The target was a bacterial transcriptional activator domain-containing protein from an unclassified Limnohabitans, possibly just one domain of it. The site was a largely nonpolar surface of helices and adjoining loops.

Target sequence: MIAGVNLQEQTMPQAAAISRYPSELSEIPLQLNAEVASPSQVREWVAELFEKNHINLAVALAESGLALYPDSEDVLVISALVSEVQQDWPRSIEILEHLIEVQAGNTPAEVWHHLARTLRCDGQYPRAHAVAQQALQRHPGSAELMAMVQELSNTYPN

Starting minibinder, 85 residues: RRRKRRFRRQFRRLKRAIRKVFKVVGSDDLDELEDYIDELDEKLDEAAERLDDDDDDDDEDKAEEILEIMFIVVMALIQPFLQSQ

A model of the two together, with the target as the first chain:
């Protein structure tokens, strides 16, 4: 068979394939498919599952990717979005804060805006305001951050 | 050790993901898969316990291999839905 295609990807052999996994640690189930999905592949497939309205599968794959690739920007970004769609604001915030940590001072305005928006959704208005203001200092040309700061000032005037 | 707690957390997340997928796909082989997962859990415990006493390379590799196997189980269950579009 050509290396990029295996017969199991072209069929629906679910239960039988799983029951073949042996108890031996050194025997890798990848013999059924010799590939582990890369972080970028995880991100693409999670997005595809969402697009096809397989929400619960998308959530499961995102959690699996995060478990395997806890420091991958691709996996952190898609996992934060999945958590936000599920309205699990605390989870999304945790993931976004870790993403910022991984980006080591190179966090783009879009990620800061995402964190501020999620904090706002979670009702953490003082933190959302502080995050947006600090991020705007780093990204003074960001229309998104500027709008967020203005909106938060109106919503949380104190 | 923090690496031991990290591997245990990662395993539990993968186990939960597998169960969530099973709810969607409705497979009859859940008991066999649960037995296999319990066996992997035991193997992970053995590898994690040795991380404190040993050269970390071999035991860490075993723990990561177990996590990869758990991930592959998730992928094997989900792949038909990606192929079917």
């Amino acid at each position: 068979m050509i290396a990029g295609v295996n017969l199991q990807e072209q069929t629906m052999p679910q239960a039988a394939a799983i029951s073949r996994y042996p108890s031996e640690l050194s025997e890798i189930p990848l013999q059924l498919n010799a590939e582990v999905a890369s972080p970028s592949q995880v991100r693409e497939w999670v997005a595809e599952l969402f697009e096809k309205n397989h929400i619960n599968l998308a959530v499961a794959l995102a959690e699996s990717g995060l478990a395997l690739y806890p420091d991958s920007e691709d996996v952190l970004v898609i996992s934060a979005l999945v958590s936000e769609v599920q309205q699990d604001w605390p989870r999304s915030i945790e993931i976004l804060e870790h993403l910022i940590e991984v980006q080591a001072g190179n966090t783009p305005a879009e990620v800061w805006h995402h964190l501020a928006r999620t904090l706002r959704c979670d009702g953490q208005y003082p933190r959302a305001h502080a995050v947006a203001q600090q991020a705007l200092q780093r990204h003074p040309g960001s229309a998104e951050l500027m709008a967020m700061v203005q909106e938060l000032s109106n919503t949380y005037p104190n | 050790r923090r690496r031991k707690r990290r591997f245990r957390r990662q395993f539990r997340r993968l186990k939960r993901a597998i169960r969530k997928v099973f709810k969607v796909v409705g497979s009859d082989d859940l008991d066999e898969l649960e037995d296999y997962i319990d066996e992997l859990d035991e193997k992970l415990d053995e590898a994690a316990e040795r991380l404190d006493d040993d050269d970390d390379d071999d035991d860490e590799d075993k723990a990561e291999e177990i996590l990869e196997i758990m991930f592959i189980v998730v992928m094997a269950l989900i792949q038909p839905f990606l192929q079917s579009q």

The starting binder engaged through helices 1 and 3, against target residues including W45, L57, L61 and A67. All structures and binding outcomes here were computed, and none was tested experimentally.

## Candidate 1

With R to K at position 2, Q to R at 10, S to I at 27 and P to M at 80, predicted affinity rose. In helix 1, R10 kept the hydrogen bond to target A67's backbone and also reached target L68's backbone and P70, plausibly through its greater length. Binder M80 grazed the target, while K2 and I27 made no lasting contact. This became the incumbent.

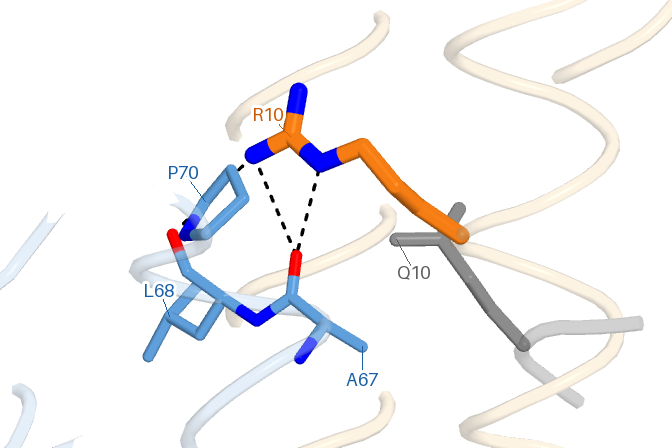
Q to R at position 10 beside target A67, L68 and P70, with the old side chain gray, the new one orange and target residues blue. The close-ups each come from a single predicted structure, whose polar contacts are dashed; the discussion ignores those that don't recur across predictions.

## Candidate 2

The model suggested that K to R at position 20, E to R at 32, E to D at 68 and Q to E at 83 lowered affinity. Binder R32, in helix 2, lost a hydrogen bond to target S23, but R20 gained one to target N56, so the contacts offered no clear explanation.

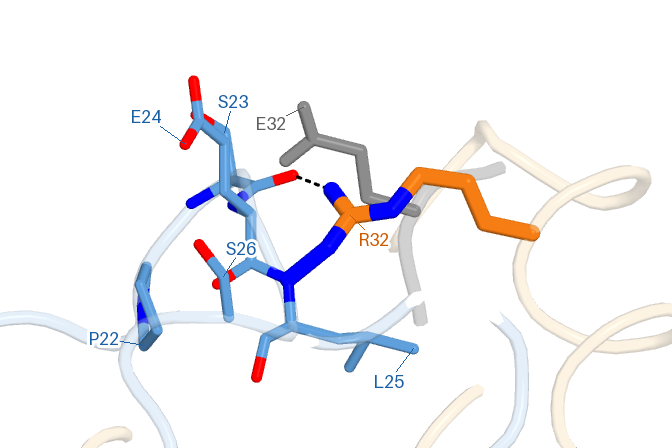
E to R at position 32 beside target S23 and E24.

## Candidate 3

The variant with E to Y at position 32, F to L at 71, I to H at 72 and V to Y at 74 was predicted to bind far more weakly than the incumbent. It could not be placed reliably. Binder F71, in helix 3, had nestled among target A37, V42, L61, S64 and L68; leucine may have underfilled that space.

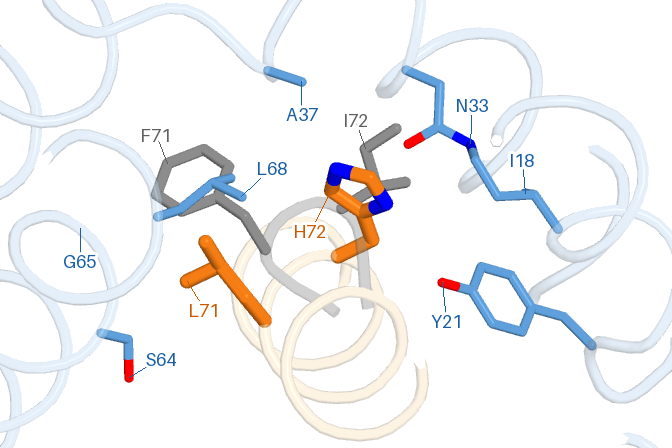
F to L at position 71 and I to H at 72, near target A37, S64 and L68.

## Candidate 4

After F to E at position 71, V to L at 74, F to H at 81 and L to H at 82, predicted affinity fell sharply. No dependable pose emerged. Charged or polar groups replaced side chains lying against target L61, L68 and L57, probably a poor match for leucines.

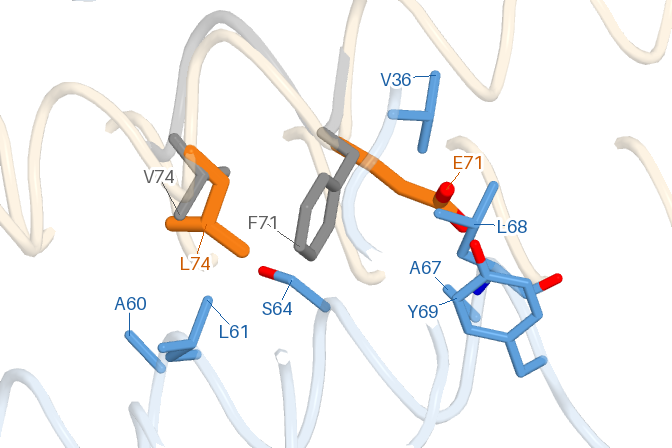
F to E at position 71 and V to L at 74, laid onto the earlier pose near target L61, S64 and L68.

## Candidate 5

Modelling indicated that V to M at position 25, E to D at 32, Y to I at 36 and F to Q at 71 left affinity much lower. Binder Q71 hydrogen-bonded to target A37's backbone but gave up target V42 and L61, suggesting that a polar bond could not replace the ring's packing. Binder D32 also lost the bonds to target S23.

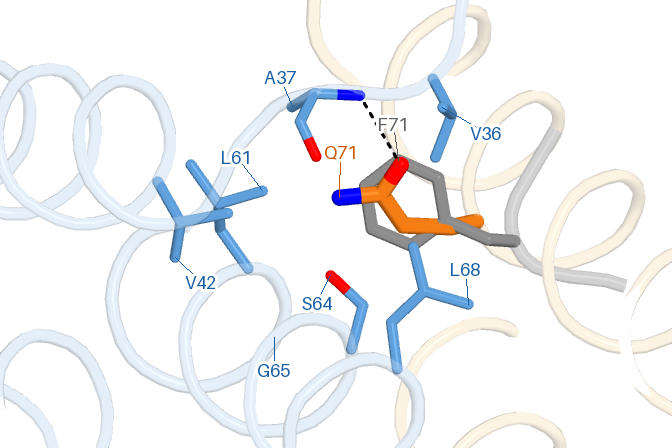
F to Q at position 71 among target A37, V42, L61 and L68.

## Candidate 6

The candidate carrying Y to L at position 36, E to D at 68 and L to F at 82 was a weaker predicted binder. Its F82 reached target L49 and L57, just as its I78 lost both. The larger ring may have displaced a neighbor rather than added packing.

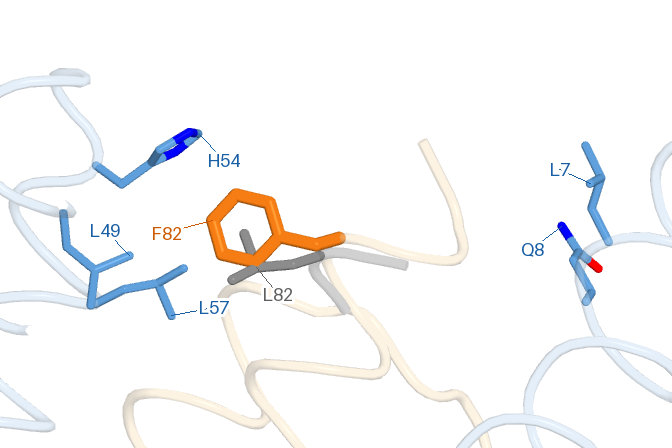
L to F at position 82 beside target L49, H54 and L57.

## Candidate 7

As a result of D to N at position 28, L to Y at 67 and I to V at 78, much of the predicted affinity was lost. The binder's placement became uncertain. Of the replaced residues only I78 had been well engaged, against target L49, L57 and L61, and valine was perhaps too short.

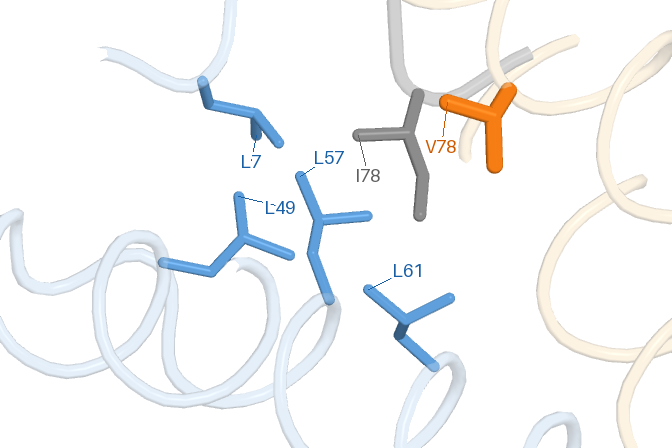
I to V at position 78, laid onto the earlier pose near target L49, L57 and L61.

## Candidate 8

The model suggested that R to T at position 13, V to M at 25 and I to K at 69 raised affinity. Binder R13 had paired with target E63 but sat near the like-charged target R91. T13 removed that likely repulsion and rested against target E63 and A67, while binder K20 took over the salt bridge. Binder M25 newly met target Y21. This became the incumbent.

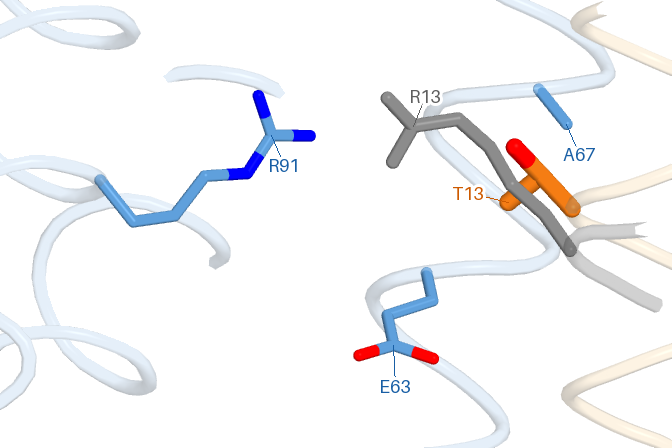
R to T at position 13 beside target E63, A67 and R91.

## Candidate 9

The variant with I to N at position 72, A to K at 76 and Q to K at 79 about matched the incumbent in predicted binding, and was not kept. Binder K76 settled against target I28, but N72 only brushed the target, K79 let go of target P13, and K20's salt bridge disappeared. Gains and losses may have cancelled.

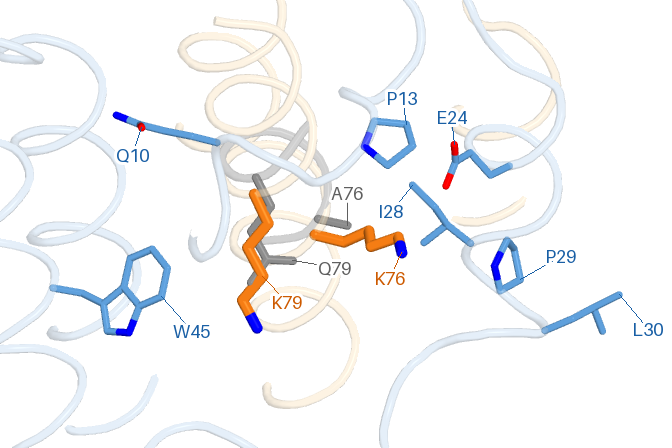
Q to K at position 79 and A to K at 76, near target P13 and I28.

## Candidate 10

With I to V at position 27, I to W at 72, I to R at 78 and Q to L at 79, predicted affinity dropped steeply. The model found no convincing complex. Binder R78 put a charge where isoleucine had met target L57 and L61, and W72 may have crowded target V36.

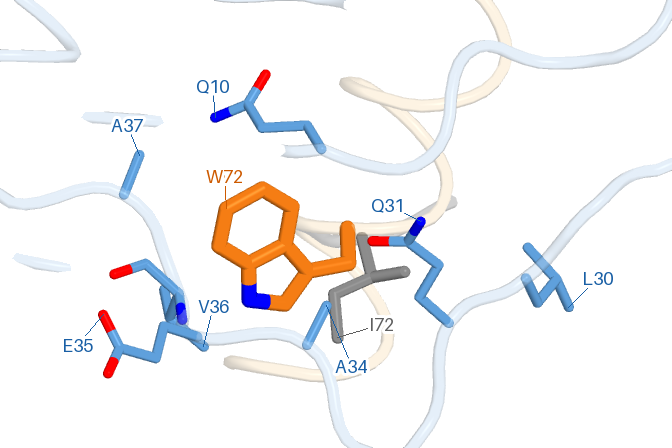
I to W at position 72, laid onto the earlier pose near target E35, V36 and A37.

## Candidate 11

Calculations indicated that R to W at position 10, V to F at 21, L to E at 30 and E to D at 32 left affinity far lower. Binder W10 traded the bonds to target A67 and L68 for one to target S64's backbone. Binder L14 lost its packing and K20 its salt bridge, as though bulky rings had pushed helix 1 aside.

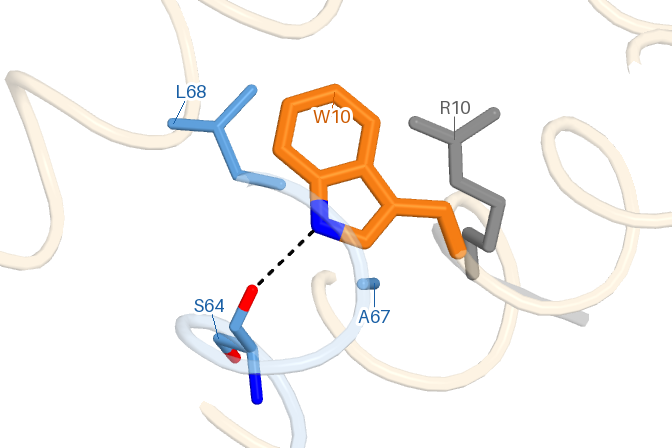
R to W at position 10 near target S64, A67 and L68, with the old binder laid onto the new pose.

## Candidate 12

The candidate with E to M at position 32, F to K at 71 and Q to T at 83 was a much weaker predicted binder. Its position on the target was unresolved. Lysine offered a flexible, charged chain to the nonpolar pocket around target V42 and L61, the likeliest cause.

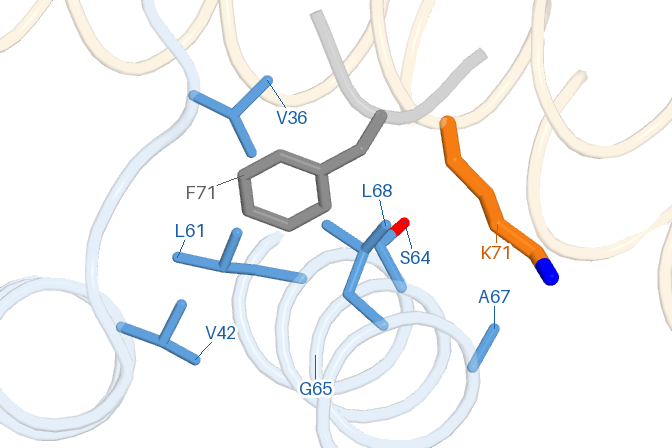
F to K at position 71 among target V42, L61 and L68.

## Candidate 13

Following E to F at position 32, L to V at 33, M to S at 75 and Q to I at 83, predicted affinity declined. Binder F32 found target Y21 and P22, but V33 lost target L25, and S75 lost target W45 and L61. Both shorter side chains apparently fell out of reach.

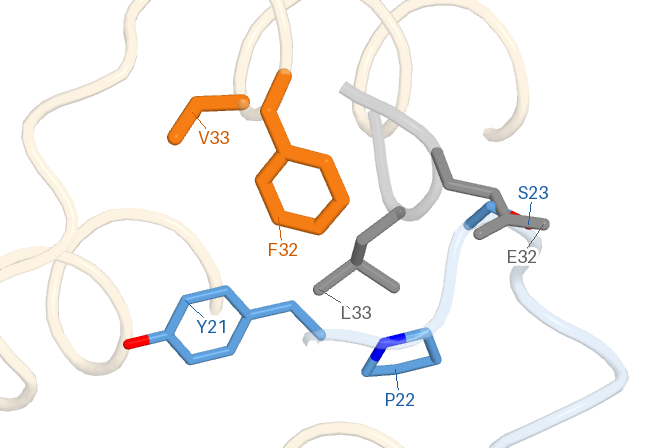
E to F at position 32 and L to V at 33 near target Y21 and P22, with the old binder laid onto the new pose.

## Candidate 14

The model suggested that I to N at position 72, V to I at 73, A to K at 76 and Q to A at 83 increased affinity. Binder N72 exchanged packing on target V36 for hydrogen bonds to the loop backbone at target N33 and E35. Binder I73 reached target L32, and K76 lay against target I28. N72 and K76 had brought no net gain in candidate 9, so their value seemed to depend on the accompanying residues. This became the incumbent.

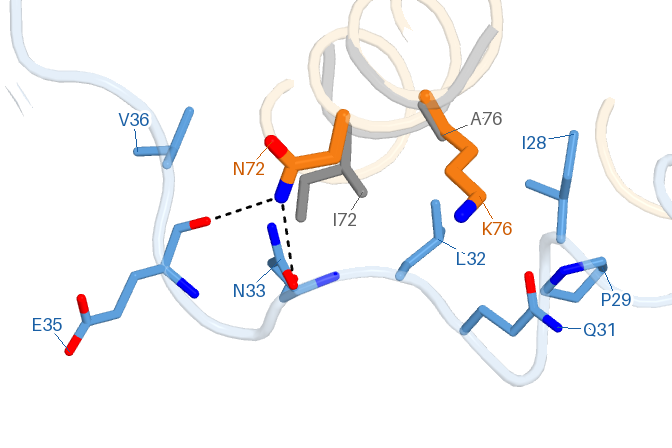
I to N at position 72 and A to K at 76, beside target I28, N33 and E35.

## Candidate 15

The variant with Y to D at position 36, E to Y at 68 and V to S at 74 was predicted to bind more weakly than the incumbent. Binder Y68 kept the same partners, but D36 lost target P29 and L32, and S74 only skimmed target S64. Reduced nonpolar packing was a plausible cause.

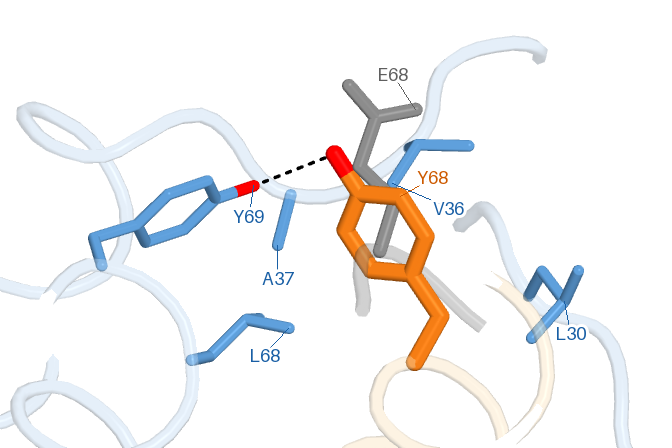
E to Y at position 68 beside target V36 and L68.

## What the predictions favored

Candidate 14 was the best overall, retaining the substitutions of candidates 1 and 8, with far stronger predicted binding than the start.

Final sequence: RKRKRRFRRRFRTLKRAIRKVFKVMGIDDLDELEDYIDELDEKLDEAAERLDDDDDDDDEDKAEEILEKMFNIVMKLIQMFLASQ

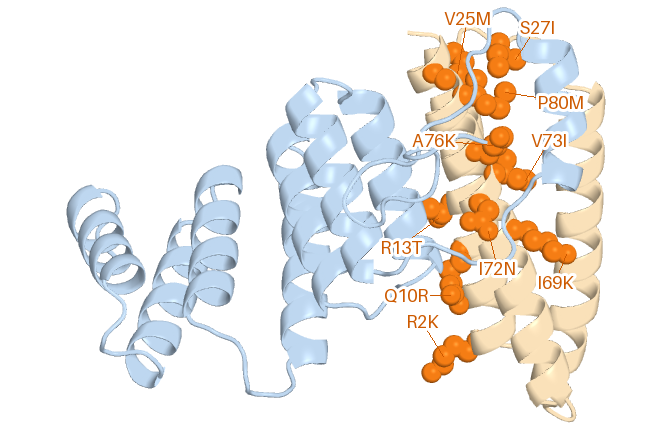
The final complex, with the target pale blue, the binder pale orange and side chains differing from the start as orange spheres.

Substitutions always came in groups, so individual preferences remained inferences. The predictions favored a nonpolar helix 3 face: F71 in the pocket around target V42, L61 and L68, supported by V74, M75 and I78. Every candidate replacing binder F71 or I78 fared far worse.

At the edges, they favored binder R10 and N72 bonding to target backbone, a small neutral residue at position 13, and K20 pairing with target E63. Nonpolar side chains at positions 25, 27, 33, 36, 73 and 80 covered the target stretch from Y21 to L32. They disfavored charged, polar or shorter side chains in the helix 3 core, bulky rings at positions 10 and 21 together, and possibly positive charge near target R91.